# Nanobody variants against a NIPSNAP domain-containing protein

The target is a NIPSNAP domain-containing protein: MIYELRIYDTLPGRLPALNERFANHTVGFFKKHNINVVGFWTEDIGTSNRLVYMLGYDSLADREAKWSAFQADPGWHKVRAESEVDGPINALVRNMILRPTDYSPMQ

The starting nanobody, numbered sequentially rather than by an antibody scheme: EVQLLESGGGEVQPGGSLRLSCAASGFTISNYYMSWYRQAPGKQREWVSEISISGETFYAESVKGRFTISRDNAKNTLYLQMSSLRAEDTAVYYCAKIPGDDDDDEAVHWGQGTLVTVKP

Structure prediction before any mutation:
């Protein structure tokens, strides 16, 4: 299995809006597109205004198919637009695709 | 390289109008949410307006009914039509490219700004 770590820094004061979009909408779209969610975290020590989460895929081809379908979903675009009625949310979106090392407990 | 170049600022009397432009290069503006922000002296940058990928428009309450965001995809240019200008609209106005949850390795990009001065 491969994993994707995604890290979103929000614009000032916008983390509550990001969490609301995720909890009420984005997680549902991940389920719709069969995207495996490993977890969602905020930082107790680290940076404020940041959401960290991890996804799992069978392969890069699996990720391409599922993520592309999510990106193209008109329902997602509608929800994103509505959730930004009070302005933009994200300042920085980072991601990385990860393969477990042989010693990793999570394979 | 992503570049955002604002223009159209200047001095205007109360009740006047201006049109701001933001010429974009290095990306296609219709693929991203685009916003206008402004920053008055001694204040934090505040959101003014946004246009979505599908062309839906949103406005801060303080500018609703007075400002109109639009874009020309053929010219890769964002606009802000401002009317009924007031002294409190005096600020440097910034165009911004906004990343979304479904983007990969994207940051907000800011223009350099254009000054709008509404005379008292």
């Amino acid at each position: 299995m491969i994993y994707e770590l995604r890290i979103y820094d929000t614009l000032p004061g916008r983390l509550p809006a990001l969490n609301e979009r995720f909890a009420n909408h984005t997680v549902g779209f991940f389920k719709k597109h069969n995207i495996n969610v490993v977890g969602f975290w905020t930082e107790d020590i680290g940076t404020s205004n940041r959401l960290v989460y991890m996804l799992g895929y069978d392969s890069l081809a699996d990720r391409e198919a599922k993520w592309s379908a999510f990106q193209a979903d008109p329902g997602w675009h509608k929800v994103r637009a509505e959730s930004e009625v009070d302005g933009p949310i994200n300042a920085l979106v980072r991601n990385m695709i990860l393969r477990p090392t042989d010693y990793s407990p999570m394979q | 390289e992503v570049q955002l170049l604002e223009s159209g600022g200047g001095e205007v009397q109360p009740g006047g109008s201006l049109r701001l432009s933001c010429a974009a290069s290095g990306f296609t503006i219709s693929n991203y949410y685009m916003s206008w922000y402004r920053q008055a002296p001694g204040k934090q940058r505040e959101w003014v307006s946004e246009i979505s990928i599908s062309g839906e428009t949103f406005y801060a309450e303080s500018v609703k009914g007075r400002f109109t965001i639009s874009r020309d995809n053929a010219k890769n240019t964002l606009y802000l039509q401002m009317s009924s200008l007031r002294a409190e609209d005096t600020a440097v106005y910034y165009c911004a490219k906004i990343p979304g949850d479904d983007d990969d390795d994207e940051a907000v990009h800011w223009g350099q700004g254009t000054l709008v001065t509404v005379k008292p």

All structures and binding outcomes here are computed predictions, with no measurements behind them.

(1) The first candidate combines I98E and P99K in the binder's CDR3 loop. I98 rests against target P88, while P99 touches target N90 and hydrogen-bonds through its backbone to target R80. Carrying both mutations, the binder is predicted to be severely impaired in binding relative to the start. No reliable complex emerges. Placing charges at two nonpolar contacts may be responsible, although their effects cannot be separated. The start remains the parent sequence, the best design so far and the basis for the next candidate.

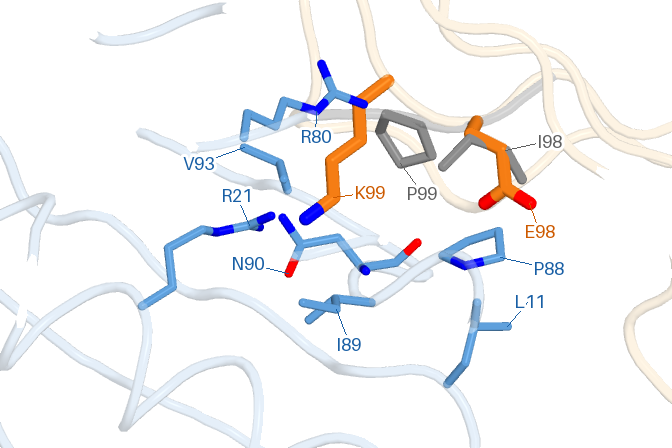
I98E and P99K near target R80, P88 and N90, with old side chains in gray, new ones in orange and target residues in blue. These views use one predicted model apiece and draw its polar contacts as dashes; the text counts only contacts that most of the models share.

(2) E106Y replaces a CDR3 glutamate whose backbone hydrogen-bonds to that of V93, in a target strand. The variant is expected to leave the binder far less able to bind, and it is dropped. Its position on the target is uncertain. A backbone bond needs no particular side chain, so the bulky ring may instead interfere with how the loop lies along the strand.

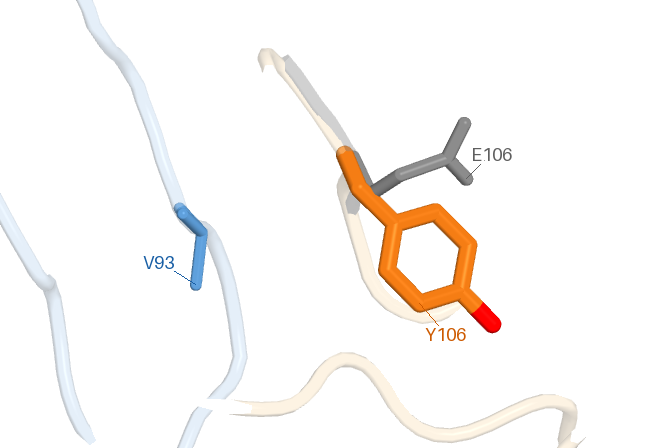
E106Y beside target V93.

(3) G100N adds a side chain to a CDR3 glycine that only grazes target R80, N90 and V93. The mutation is predicted to be favorable for binding, and this candidate becomes the parent sequence. N100 hydrogen-bonds to target R80, and nearby packing rearranges, with binder D102 trading target F70 for W67. The amide probably helps by offering the arginine an acceptor where glycine has no side chain at all.

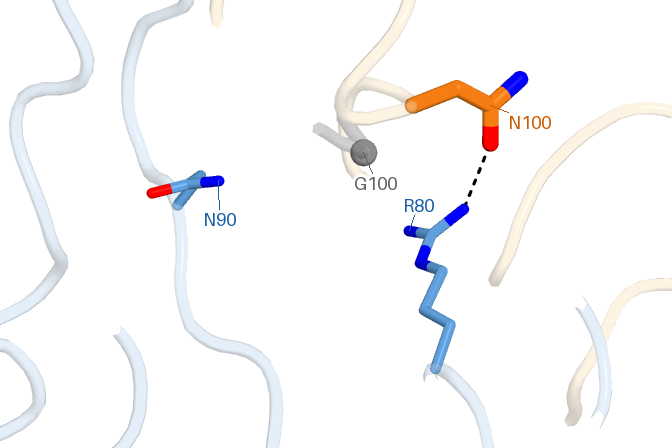
G100N with target R80 and N90.

(4) E106P puts proline at the CDR3 position that pairs with the backbone of target V93. The computed effect on affinity is strongly detrimental, so the parent sequence is kept. The binder cannot be placed with confidence. Proline has no amide hydrogen and restricts the backbone, and either feature could disrupt strand pairing.

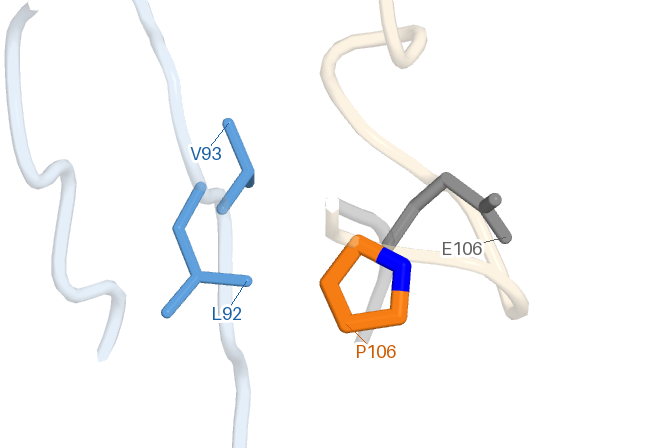
E106P with target L92 and V93.

(5) A107V enlarges a CDR3 alanine that makes only slight contact with target A91 and L92. Our model suggests that the mutation has little effect on recognition of the target, and it is not carried forward. V107 packs against target L92, and binder P99 gains contact with target A91, but this extra nonpolar contact is apparently too modest to matter.

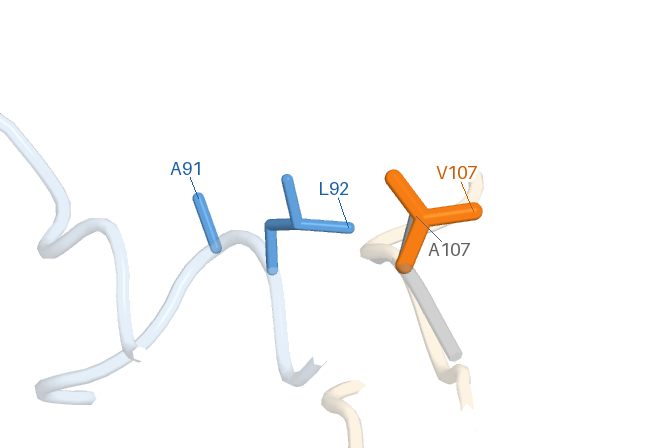
A107V with target A91 and L92.

(6) F58E changes a CDR2 phenylalanine that lies against target A81 and V85. In the calculations, it appears to compromise binding severely, and F58 is retained. No dependable bound arrangement is found. Alanine and valine side chains offer nothing to a carboxylate, so the likely cost is the replacement of hydrophobic packing with a poorly satisfied charge.

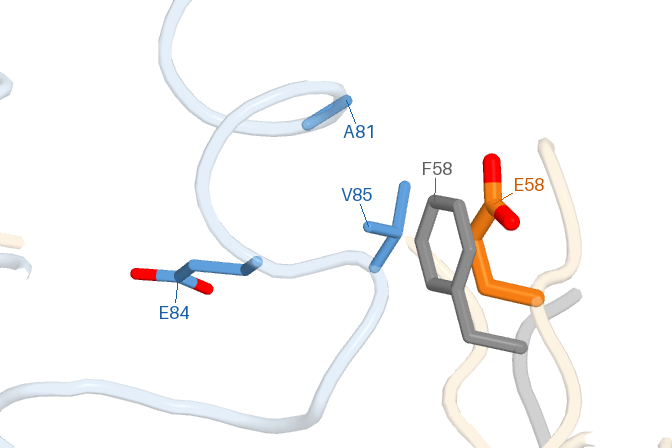
F58E with target A81, E84 and V85.

(7) S35I alters a CDR1 serine that just brushes target P88. Carrying it, the binder is predicted to bind far more weakly than the parent sequence, which stays in place. The nanobody shifts on the target: I35 meets target H77, while binder Y33 loses its packing with target R80 and A81 and its hydrogen bond to the A81 backbone. The branched side chain may not fit the original arrangement.

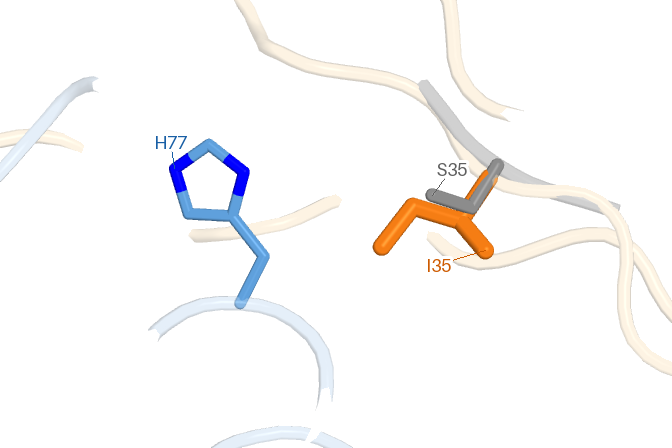
S35I with target H77.

(8) N100S shortens the CDR3 side chain that hydrogen-bonds to target R80. The variant is expected to leave the binder less able to bind, so N100 stays. Serine also bonds to R80, and the contacts therefore do not explain the decline. The longer asparagine may simply make that bond with better geometry.

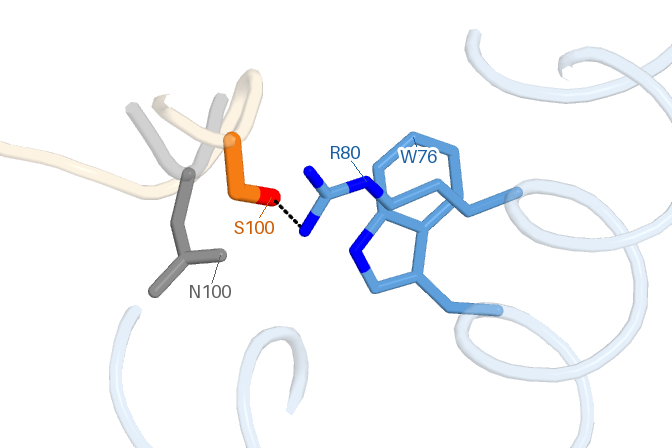
N100S with target W76 and R80.

(9) I98Y and V108Y introduce two tyrosines into CDR3. I98 contacts target P88, and V108 both packs against target A91 and pairs with its backbone. The combination is predicted to be highly unfavorable for binding and is discarded. Modelling yields no trustworthy complex. Either ring could crowd a site suited to a smaller aliphatic residue, but this candidate cannot show which.

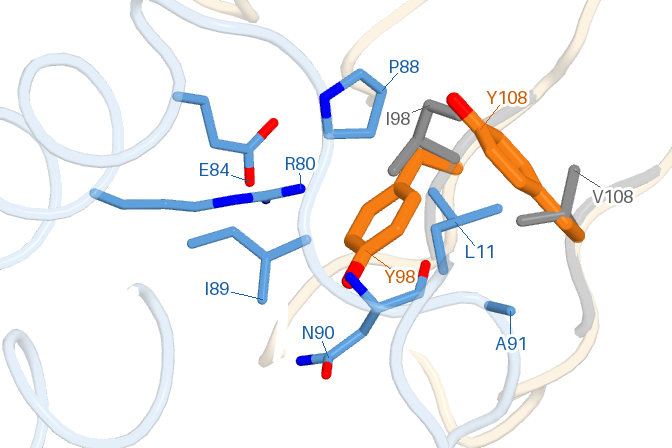
I98Y and V108Y with target L11, P88 and A91.

(10) N100V makes the CDR3 partner of target R80 nonpolar. The expected effect on affinity is strongly detrimental, and the parent sequence is unchanged. V100 makes no bond to R80 and only skims target V93. Binder D102 also loses its backbone hydrogen bond to target W67, and binder D104 its salt bridge to target R6. Taken with glycine and serine, this suggests that the position favors a polar side chain and that a branched hydrophobic one disturbs the loop.

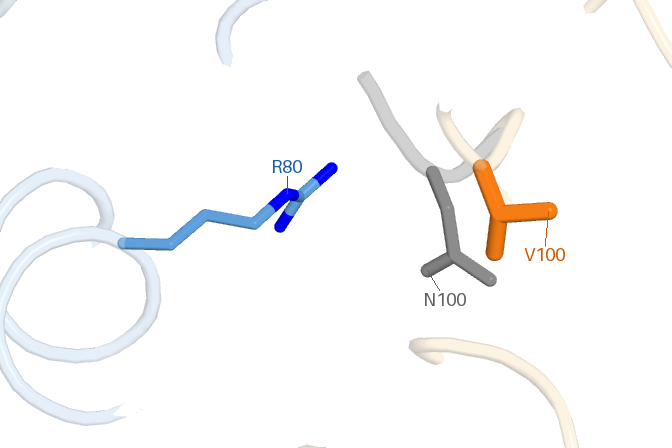
N100V beside target R80.

(11) S35D places a carboxylate at the CDR1 serine lying at the edge of contact with target P88. Our model suggests that it greatly hinders recognition of the target, and it is rejected. The binding mode is unresolved. Since both isoleucine and aspartate fare badly, the position may need a small residue, and burying a charge could add to the cost.

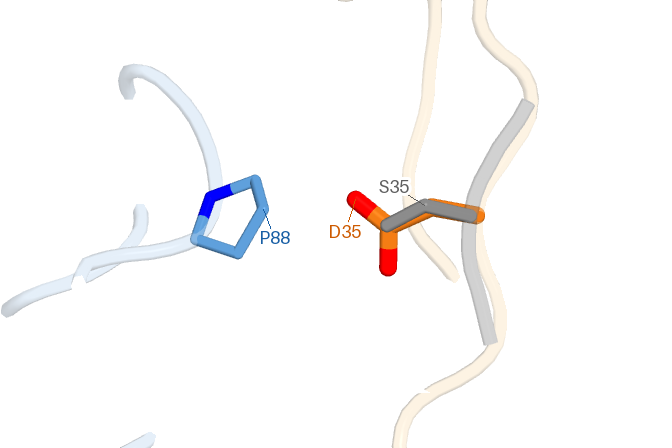
S35D beside target P88.

(12) E106W brings the largest aromatic side chain to the CDR3 residue paired with target V93. By prediction, it compromises binding heavily, and the parent sequence stands. No well-defined complex is available to inspect. The result echoes tyrosine and supports the inference that large rings do not suit this position.

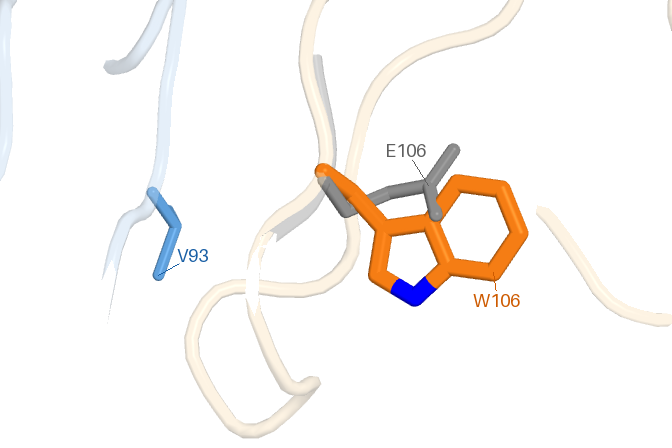
E106W beside target V93.

(13) D105N and E106T remove two adjacent negative charges from CDR3. Both original residues pair with the backbone of target V93, and D105 also hydrogen-bonds with target N95. Carrying the two mutations, the binder is predicted to be improved in binding, and it becomes the parent sequence. Those bonds persist, and N105 adds one to the side chain of target N95. Binder P99 gains contact with target V93, while binder D104 loses its salt bridge to target R6. The new bond or reduced repulsion within this acidic loop could account for the gain, but this candidate alone credits neither mutation.

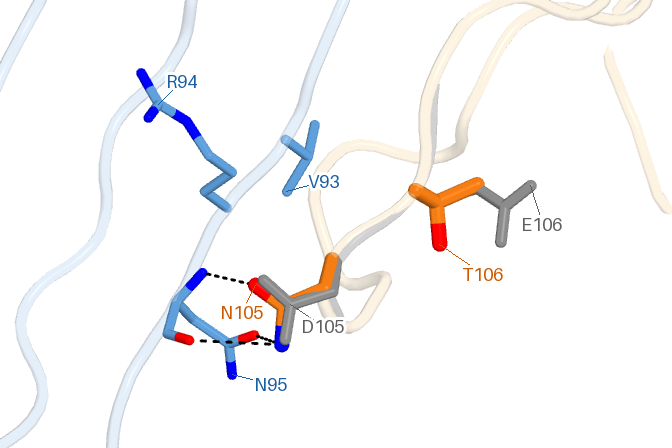
D105N and E106T with target V93, R94 and N95.

(14) N105D restores aspartate at the binder residue bonded to target V93 and N95, leaving T106 in place. The variant is expected to leave the binder far less able to bind, so N105 is kept. The bonds involving backbone atoms survive, but the one between the side chains of binder 105 and target N95 disappears. This reversal isolates asparagine as important alongside T106, plausibly because its amide is neutral and can donate a hydrogen bond as well as accept one.

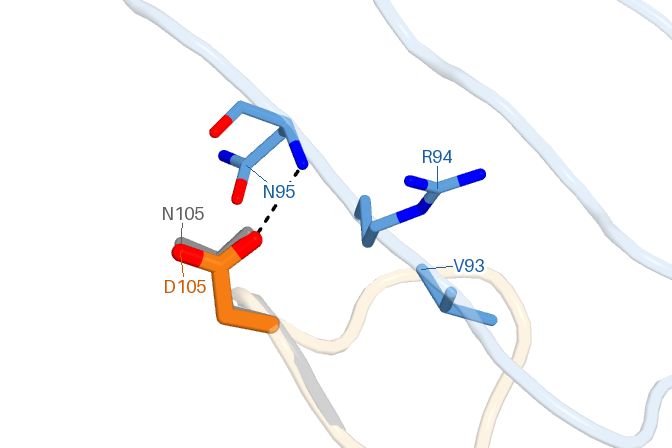
N105D with target V93, R94 and N95.

(15) T106V exchanges a hydroxyl for a methyl group on the CDR3 residue paired with target V93. The mutation is predicted to be roughly neutral for binding, and T106 remains. The backbone bond holds, and binder D104 regains its salt bridge to target R6 without evident benefit. Threonine and valine share a compact, branched shape suited to strands, so the hydroxyl appears dispensable.

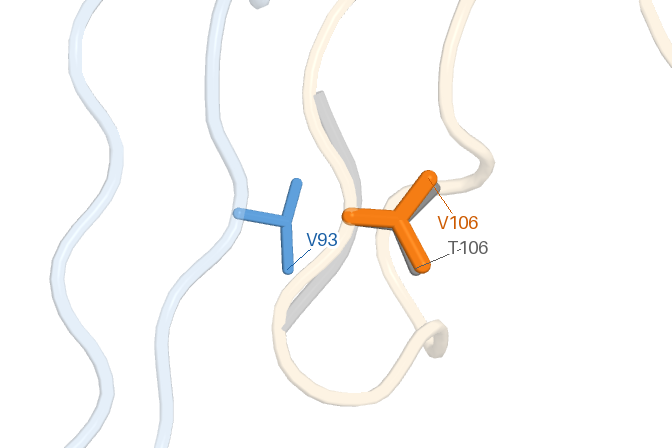
T106V beside target V93.

(16) A107W puts tryptophan at the CDR3 alanine that lightly contacts target A91 and L92. The computed effect on affinity is beneficial, and the mutation joins the parent sequence. W107 packs against target L92. Among other adjustments, binder D102 gains a hydrogen bond to target W76, while binder D101 loses packing with target Y8 and W76. Valine also reaches L92 but brings no gain, so the advantage may come from the broader indole surface or from the accompanying changes in the loop.

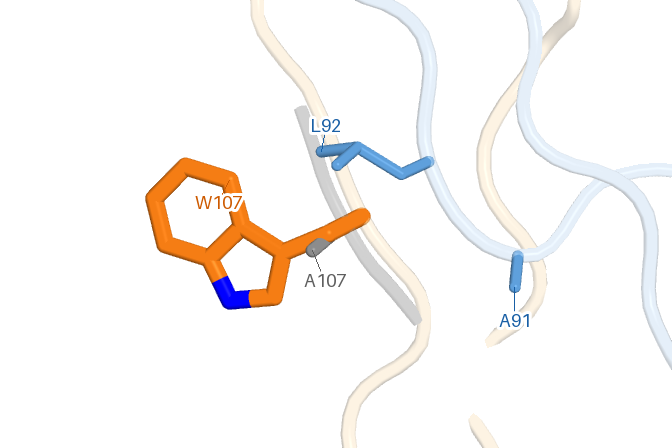
A107W with target A91 and L92.

(17) I98Y, this time alone, replaces the CDR3 isoleucine that sits against target P88. Our model suggests that it sharply hinders recognition of the target, and I98 is retained. Y98 keeps the P88 contact and reaches target L11, but binder E50 loses packing with target E84, as does binder T106 with target V93. Other contacts are gained, so the size of the loss is not clearly explained. The ring may strain the fit of neighboring residues.

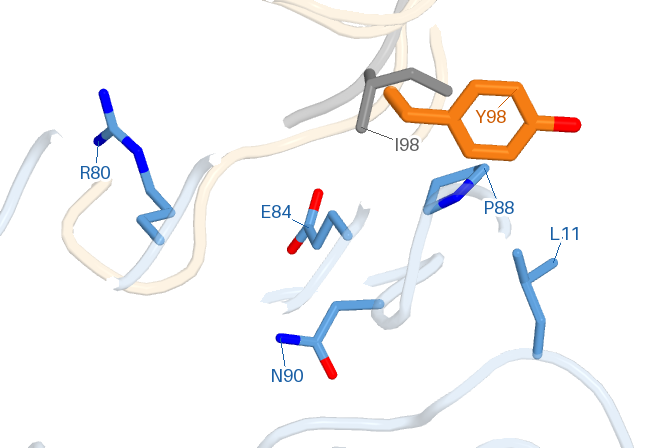
I98Y with target L11, E84 and P88.

(18) E50R reverses the charge of a CDR2 glutamate that touches target P88 and the similarly charged target E84. In the calculations, it appears to compromise binding greatly, and it is not adopted. R50 forms a salt bridge with target E84 and a hydrogen bond to its backbone, but no longer touches P88. Binder Y33 also loses its hold on target R80 and A81, as it does with S35I. Accommodating the long arginine probably costs more than the new charge pair returns.

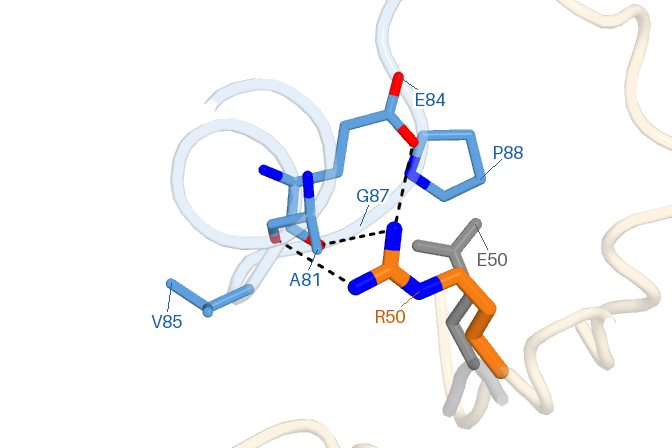
E50R with target A81, E84 and P88.

The best design overall is candidate 16, which carries G100N, D105N, E106T and A107W. It is predicted to bind far better than the start, and its interface is modelled with confidence.

Its sequence is: EVQLLESGGGEVQPGGSLRLSCAASGFTISNYYMSWYRQAPGKQREWVSEISISGETFYAESVKGRFTISRDNAKNTLYLQMSSLRAEDTAVYYCAKIPNDDDDNTWVHWGQGTLVTVKP

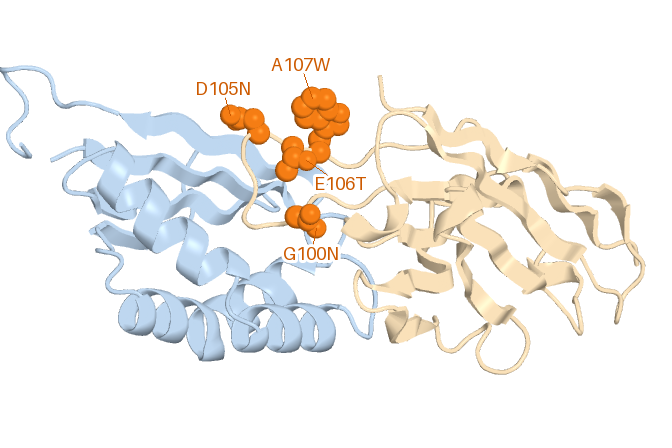
The final complex, with the target in pale blue, the binder in pale orange and side chains that differ from the start as orange spheres.

The predictions favor a binder whose CDR3 pairs with the target strand from A91 to N95, using the backbones of binder residues 105, 106 and 108. Along this stretch they prefer asparagine at 105 to bond with target N95, compact threonine or valine at 106, and tryptophan at 107 over target L92. At binder position 100, asparagine is the best tested partner for target R80. Binder D101 and D104 form salt bridges with target R21, R6 and R63, and binder D102 contacts target W67, Q71 and W76, although no candidate tests these aspartates.

A second, largely nonpolar patch sets binder Y37, W47, E50 and I98 around target P88, with binder Y33 and F58 against the target segment from R80 to V85. Here the predictions favor keeping isoleucine at 98, phenylalanine at 58 and the small serine at 35. They argue against large rings or proline at 106, tyrosine at 98, valine at 100, and negative charge at 35, 58 or 105. They also disfavor arginine at 50, where an attractive salt bridge comes with the loss of established packing.